Client: My target is a beta-hydroxyacyl-ACP dehydratase from Pseudomonadota, an enzyme of fatty acid synthesis.

Its sequence, possibly a single domain, is: MLDYHQIVRLVPYRSPWLLLDRVVRWDNKTIVVQKSISGADPMMAAHLADGPSIMPGVLYIEFVGQATMLLGVLSSGGKKGNEGVGVLARCKGEFLSPAFIGETITAEVTISDVIAGKTIYEGVVHAGDRLICRVSGIGALINTPVASNAL

My starting minibinder, 72 residues long, is: GETPPEKFDALVDAAERGEVTLEQVFEANGQAAEYLMSVFGGPLADDPELVEEALRLLRRFARLSTVRPRRD

Modelled complex:
Amino acid sequence: MLDYHQIVRLVPYRSPWLLLDRVVRWDNKTIVVQKSISGADPMMAAHLADGPSIMPGVLYIEFVGQATMLLGVLSSGGKKGNEGVGVLARCKGEFLSPAFIGETITAEVTISDVIAGKTIYEGVVHAGDRLICRVSGIGALINTPVASNAL
Amino acid sequence: GETPPEKFDALVDAAERGEVTLEQVFEANGQAAEYLMSVFGGPLADDPELVEEALRLLRRFARLSTVRPRRD
Repeated sequence: MLDYHQIVRLVPYRSPWLLLDRVVRWDNKTIVVQKSISGADPMMAAHLADGPSIMPGVLYIEFVGQATMLLGVLSSGGKKGNEGVGVLARCKGEFLSPAFIGETITAEVTISDVIAGKTIYEGVVHAGDRLICRVSGIGALINTPVASNAL
Repeated sequence: GETPPEKFDALVDAAERGEVTLEQVFEANGQAAEYLMSVFGGPLADDPELVEEALRLLRRFARLSTVRPRRD
């Protein structure tokens, strides 16, 4: 189990973009993370005036992506990756139900393979017993834009 | 390069007209997540204009995560 303070030391993401509140459990292939959805979150506040009080689909995908990156760091002995930005180069899946302000979402993410430096992952997101989202795809780490000479 | 915000607005417009499949909606949300990460990755951008653009895009996409296509 890791709390928010420990997560901040392991990943490059920061508020308001850091979506991981805690790690429930992890091993070399699987990580389980949680986020409590608050009306005070800047990412949620953008929707209160005109729409339902839901977490946008983009953020479920990012939630899974951040969990995938964190598992990569934990599996490599807790060293913070510093050579680039983690990206979900390609993903597919489905949205089944929105998660609402006031709920806690849980993602279970499994890394099924690493091929040529790319991570193959699957993630599911629940709010309690309700299935919110499934995501699968290929994650990659890219170098910073400054290193874009001749590459 | 073209700026991604105009590309994403066009994708949302097509989705709102019912011109995309559920798979295309999901992929558009994935592309948006990748773009937003490129803006906020590395040192967190403290640029208020980038934050406002990110929030605008999230607002546009929020409805898409719950939209049903016109067919099964």

Where does it sit?

Consultant: Its second and third helices lie against a largely nonpolar site: a target helix bearing Val58 and Ile61, strands bearing Val87 and Phe95, and loops bearing Trp17 and Pro56. All structures and binding outcomes here are computational estimates, and none has been measured. The starting design is our baseline until another outranks it.

Client: What does N29A do to the binder?

Consultant: It ranks lower. Binder Asn29 hydrogen-bonds to the backbone of target Val58 and packs against Val58 and Phe95. Alanine cannot make that bond, which may matter in this setting, though the design has no reliable pose to confirm it.

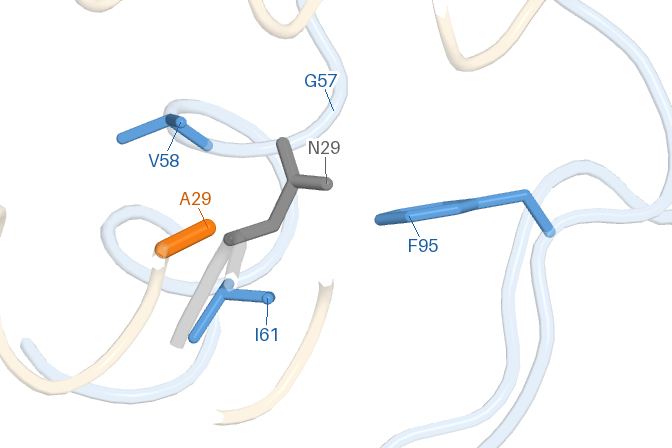
N29A laid onto the baseline pose near target Val58 and Phe95, with the old side chain gray, the new one orange and target residues blue. Only one of the repeated predictions is pictured each time, with dashes for its possible hydrogen bonds; the text follows the consensus of the predictions, so the two can differ.

Client: And A33V?

Consultant: That is predicted to diminish binding sharply. Binder Ala33 rests against target Ile61, and with valine the placement becomes uncertain. I infer that there is too little room for a branched side chain.

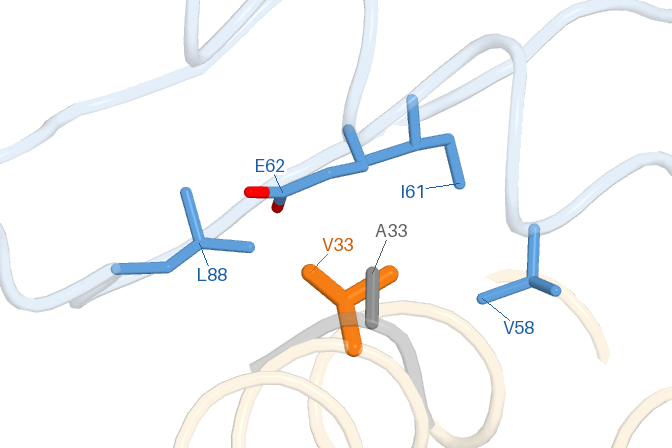
A33V beside target Val58, Ile61, Glu62 and Leu88.

Client: How about L58F?

Consultant: It ranks far lower. The binder's Leu58 nestles among target Met43, Pro56, Val58 and Leu59. Phenylalanine is also hydrophobic, but its rigid ring may be the wrong shape, and no dependable pose emerges.

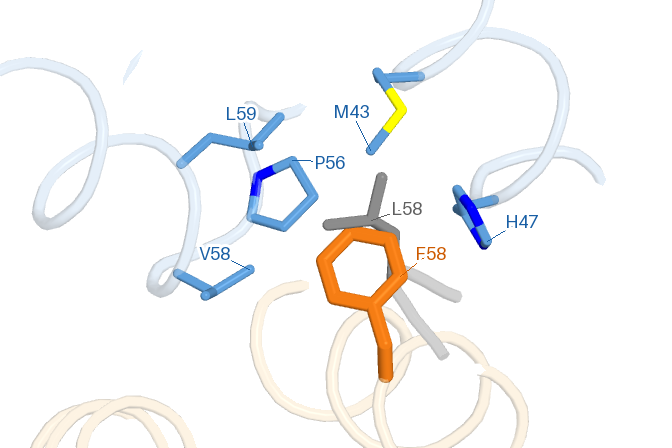
L58F among target Met43, Pro56, Val58 and Leu59.

Client: What about N29V, M37Q and F61M together?

Consultant: The design falls far below the baseline. Binder Asn29 and Phe61 both contact target Val58, while binder Met37 lies against target Tyr13, Trp17 and Val85. The edits remove a hydrogen-bonding amide, a nonpolar chain and an aromatic ring at once. With the pose unresolved, I cannot apportion blame.

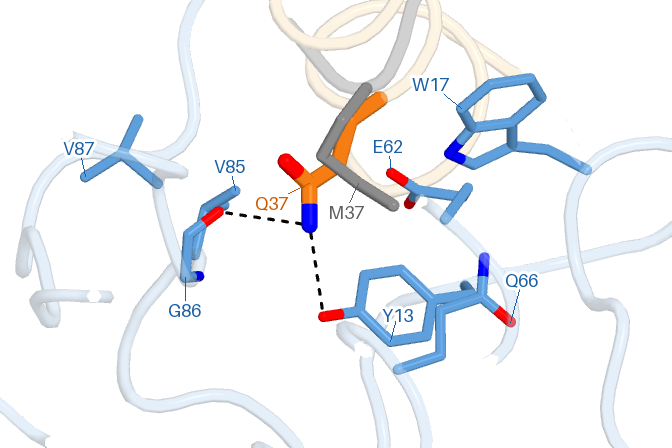
M37Q near target Tyr13, Trp17 and Val85.

Client: And M37R alone?

Consultant: Predicted binding drops steeply. Arginine puts a charge where methionine meets target Tyr13, Trp17 and Val85. This baseline may not accommodate it, but there is no trustworthy pose to show why.

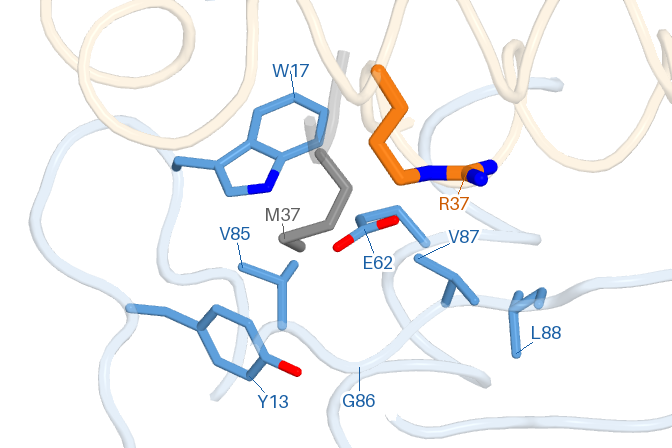
M37R laid onto the baseline pose near target Tyr13, Trp17, Glu62 and Val85.

Client: Next, A32V, L44I and R59L?

Consultant: They rank much lower, leaving the docking uncertain. Binder Ala32 touches target Val58, so valine could crowd it. Binder Arg59 packs against target His47 and hydrogen-bonds to the backbone of Ala46, a bond leucine's side chain cannot make. Binder Leu44 sits in a loop with no consistent target contact.

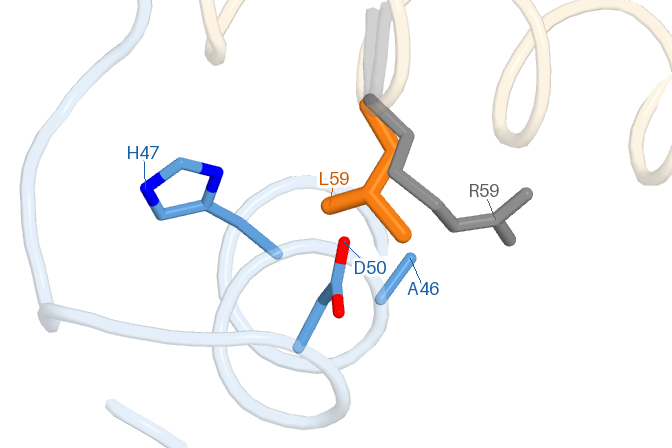
R59L near target Ala46, His47 and Asp50.

Client: How do F26Y and A62S fare?

Consultant: They are predicted to diminish binding greatly. Binder Phe26 lies between target Ile61, the strand from Cys91 to Phe95, and Cys133 and Val135. Binder Ala62 meets target His47 and Pro56. Each edit adds a hydroxyl that could be costly to bury, though no clear pose tests that idea.

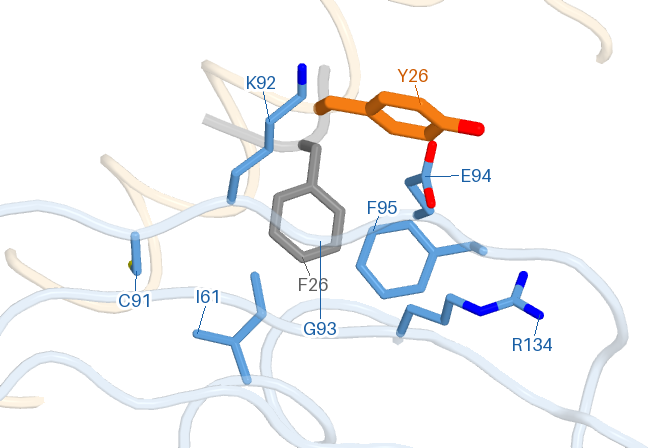
F26Y beside target Ile61 and the strand from Cys91 to Phe95.

Client: And F26Y with A32G?

Consultant: This ranks lower too, though less severely. Besides adding the hydroxyl to binder Phe26, it removes the methyl that binder Ala32 sets against target Val58, and glycine can loosen a helix. The placement is again doubtful, and either edit could be responsible.

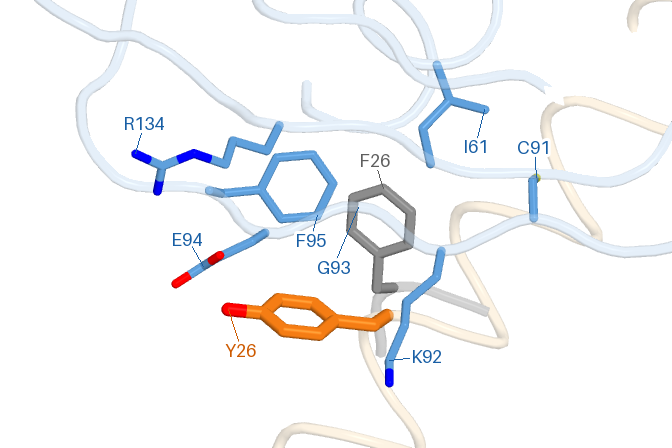
F26Y near target Ile61, Lys92, Gly93 and Phe95.

Client: What does S65D do?

Consultant: It is predicted to boost binding. Binder Ser65 rests against target Phe95, whereas Asp65 hydrogen-bonds to the backbone of target Gly57. A carboxylate suits an exposed backbone NH near the start of a helix, which plausibly explains the gain. Binder Arg71 also gains a salt bridge to target Glu94, while binder Met37 loses target Tyr13 and binder Arg59 loses target His47. This becomes the baseline.

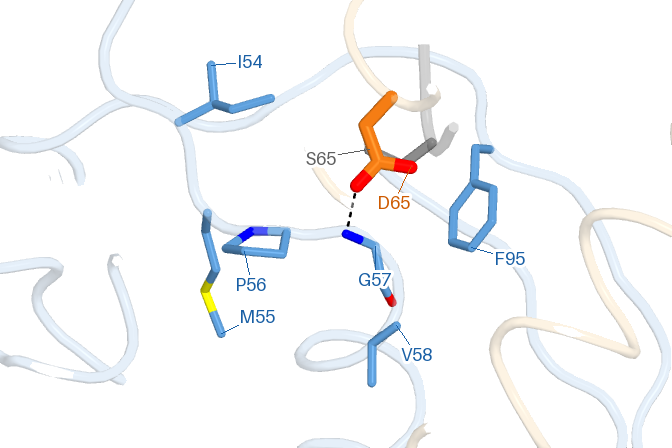
S65D near target Pro56, Gly57, Val58 and Phe95.

Client: What does M37R do with Asp65 in place?

Consultant: It ranks far lower here as well. Binder Met37 now contacts target Trp17 and Val85, and arginine leaves the pose unsettled. Asp65 is evidently not enough to make this edit work.

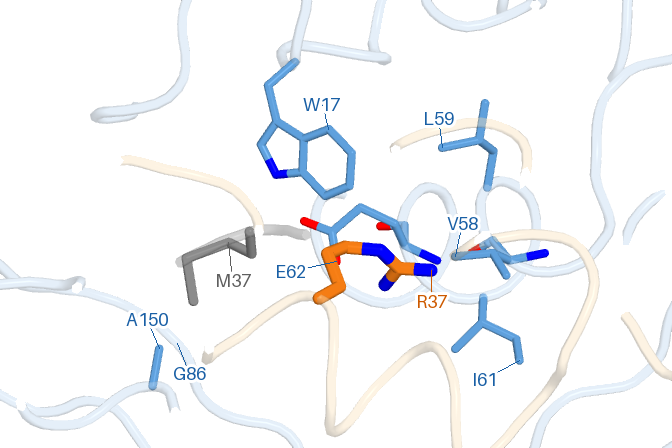
M37R laid onto the baseline pose near target Trp17, Ile61 and Glu62.

Client: And E27D?

Consultant: Predicted binding is greatly diminished, with no reliable placement. Binder Glu27 only grazes target Cys91, so the contacts don't explain this. Aspartate keeps the charge but is shorter and less suited to helices, which might contribute.

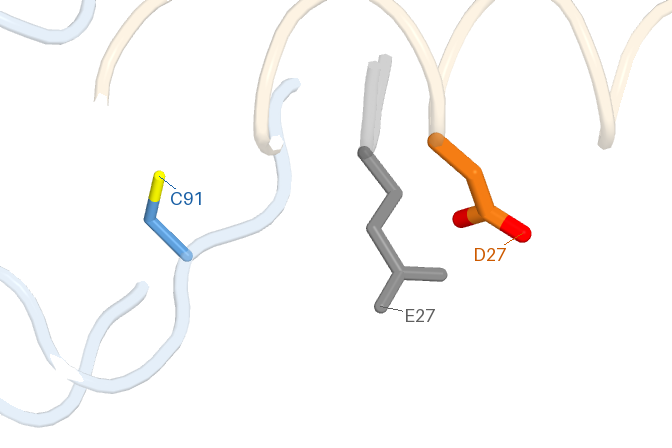
E27D near target Cys91.

Client: How about F26Y, S38L and R59L?

Consultant: That design ranks well below the baseline, by a wide margin, and its pose is indeterminate. Binder Ser38 just brushes target Val146 and Ala147, and binder Arg59 no longer has a stable partner. Disturbing the extensive packing of binder Phe26 is the natural suspect, although tyrosine is never tested alone.

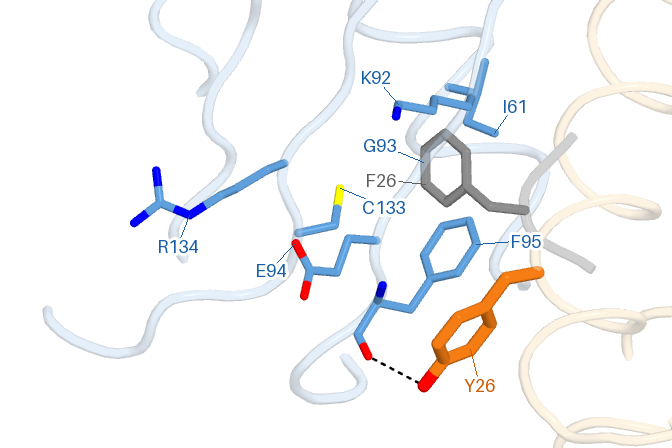
F26Y near target Ile61, Gly93, Phe95 and Cys133.

Client: What about Q31E and G41S?

Consultant: They rank far lower. Neither binder position holds a lasting target contact, and the new design has no convincing pose, so the contacts offer no explanation.

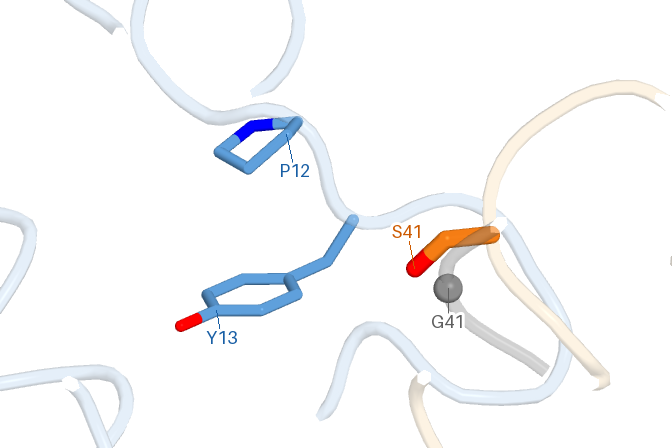
G41S near target Pro12 and Tyr13.

Client: And G30R with L58V?

Consultant: The pair is predicted to diminish binding markedly. Binder Gly30 skims target Ile61, Leu88 and Cys91, where arginine may not fit. At binder position 58, valine may fall short of filling leucine's place against target Met43, Pro56, Val58 and Leu59. Both are inferences, since the docking is uncertain.

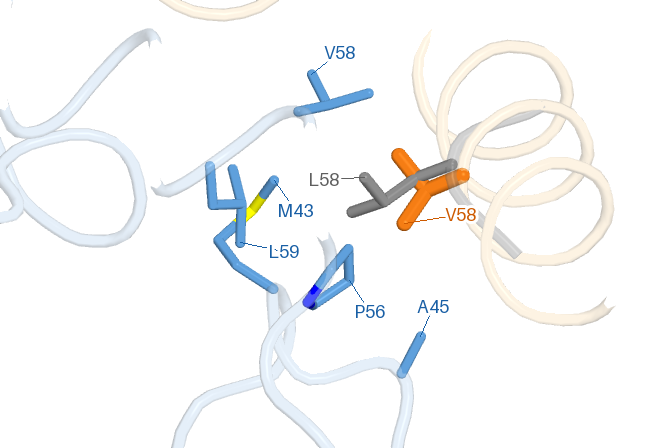
L58V laid onto the baseline pose among target Met43, Pro56, Val58 and Leu59.

Client: What happens with G1L, R59Y and A62F?

Consultant: The ranking falls a long way, and no firm pose appears. Binder Gly1 and Arg59 have no regular target partners, but binder Ala62 sits against target Pro56. A phenyl ring there could wedge the helix away, though the edits are not separated.

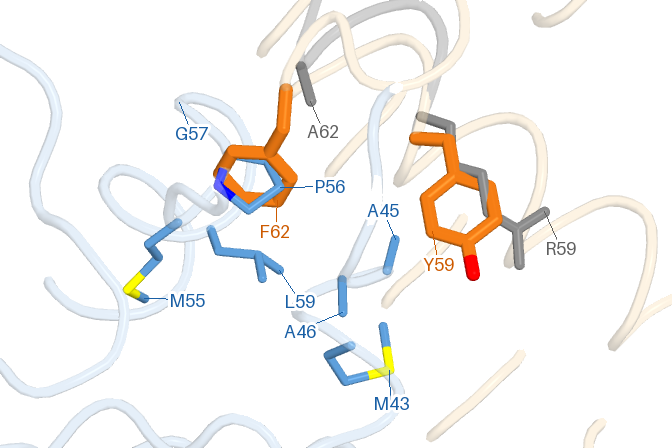
A62F and R59Y laid onto the baseline pose near target Met43, Ala46 and Pro56.

Client: How do E34Q and L55F compare?

Consultant: They rank higher. Binder Glu34 makes only glancing contact with target Val87 and Leu88, whereas Gln34 packs against both and hydrogen-bonds to the Leu88 backbone. A neutral amide probably suits this strand edge better than a charge. Binder Leu55 touches target Met43, and the larger Phe55 reaches Ala46 too. Binder Met37 regains target Tyr13, while binder Arg71 loses its salt bridge. Both edits enter the baseline and share the credit.

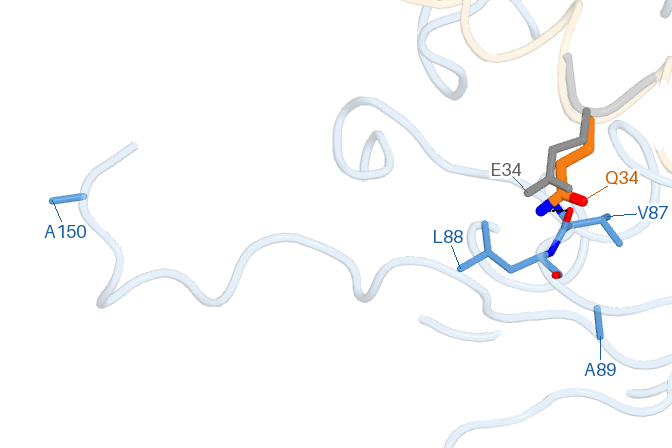
E34Q beside target Val87, Leu88 and Ala89.

Client: And F8L, N29A and M37R together?

Consultant: This combination is predicted to boost binding. Binder Met37 packs against target Tyr13 and Trp17, whereas Arg37 lies along Trp17 and forms a salt bridge with target Glu62. Binder Ala29 keeps target Phe95 but gives up asparagine's packing and hydrogen bond with Val58, which binder Leu58 also stops touching. Binder position 8 stays off the interface with either side chain.

N29A and M37R each rank lower alone on earlier baselines, so context matters. Perhaps the smaller residue at 29 lets arginine reach Glu62, but Leu8, Gln34 or Phe55 could also enable it. All three edits carry forward.

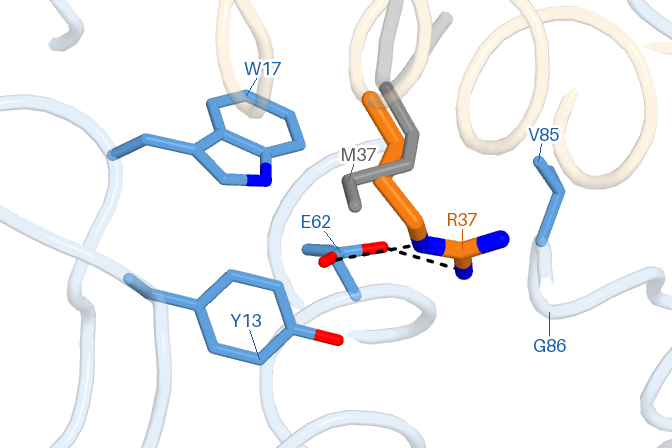
M37R near target Tyr13, Trp17 and Glu62.

Client: What about Q34E and F55R?

Consultant: They rank far lower. Binder Glu34 loses glutamine's hydrogen bond to the target Leu88 backbone and hardly meets Val87 or Leu88. Binder Phe55, by now packed against target Pro42 and Met43, becomes an arginine that just grazes Pro42. Binder Phe26 also loses target Cys133. Both spots appear to prefer uncharged side chains, though their effects are not separated.

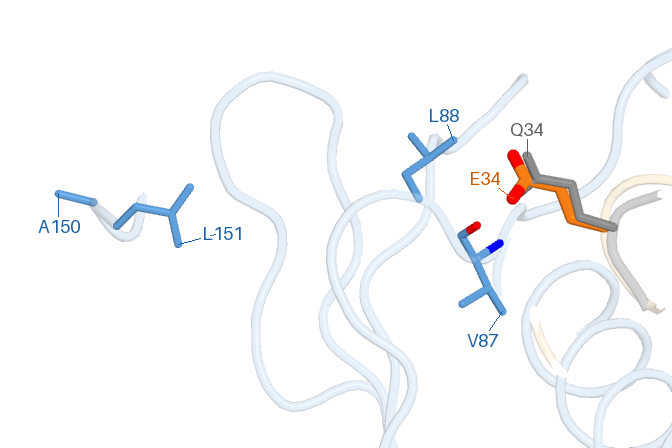
Q34E beside target Val87 and Leu88.

Client: And E16V, E27D and G30A?

Consultant: Predicted binding diminishes substantially. Binder Glu27 has a salt bridge to target Lys92 in this baseline, and the shorter Asp27 loses it, merely brushing Cys91. Binder Ala30 packs against target Cys91, which glycine only skims, yet binder Phe26 loses target Cys133 and binder Gln34 loses its packing on Val87. The added methyl may nudge the helix outward. Binder position 16 has no steady contact before or after.

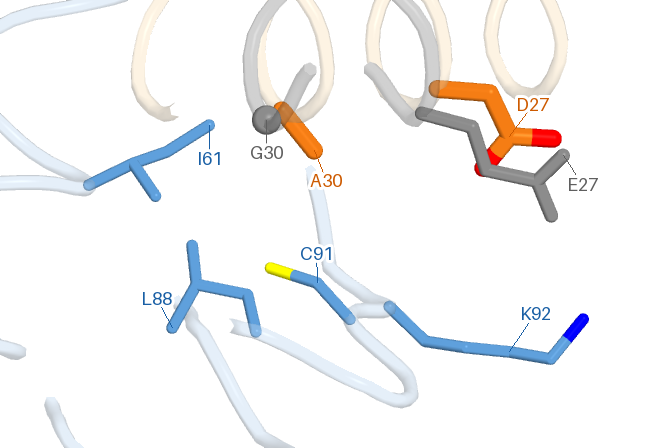
G30A and E27D near target Ile61, Leu88, Cys91 and Lys92.

Client: Which design is best overall?

Consultant: The one carrying F8L, N29A, E34Q, M37R, L55F and S65D. It ranks far higher than the start, with a confidently predicted interface.

Its sequence is: GETPPEKLDALVDAAERGEVTLEQVFEAAGQAAQYLRSVFGGPLADDPELVEEAFRLLRRFARLDTVRPRRD

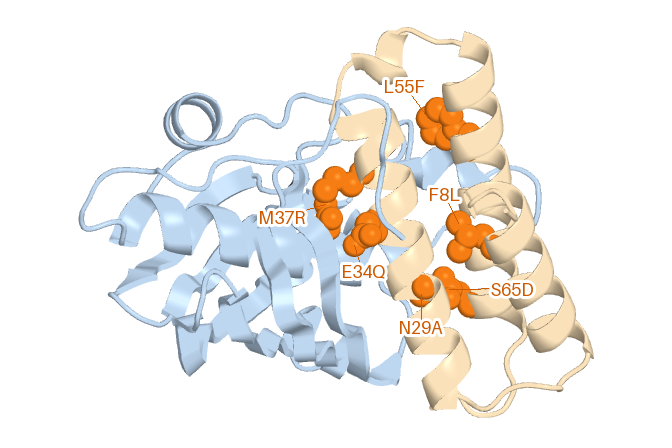
The final complex, with the target pale blue, the binder pale orange and side chains that differ from the start as orange spheres.

Client: So what does this target want from a binder?

Consultant: The predictions favor a close-fitting hydrophobic face. Binder Phe26 lies against target Ile61 and the strand leading to Phe95, and binder Leu58 against Met43, Pro56 and Leu59. Binder Phe55 covers target Pro42 and Met43, binder Phe61 meets Val58, and binder Leu36 and Phe40 meet Trp17. Small residues suit binder positions 30, 32, 33 and 62.

Around that face, they favor polar groups with definite partners: binder Asp65 for the target Gly57 backbone, Gln34 for the Leu88 backbone, and Glu23 and Glu27 for Lys92. Binder Arg37 pairs with target Glu62, but is favored only alongside Leu8, Ala29, Gln34 and Phe55.

They disfavor valine at binder position 33, phenylalanine at 58 and aspartate at 27. On the weaker evidence of combined edits, they also argue against tyrosine at 26, valine at 58, bulk at 30, 32 or 62, and glutamate at 34 with arginine at 55.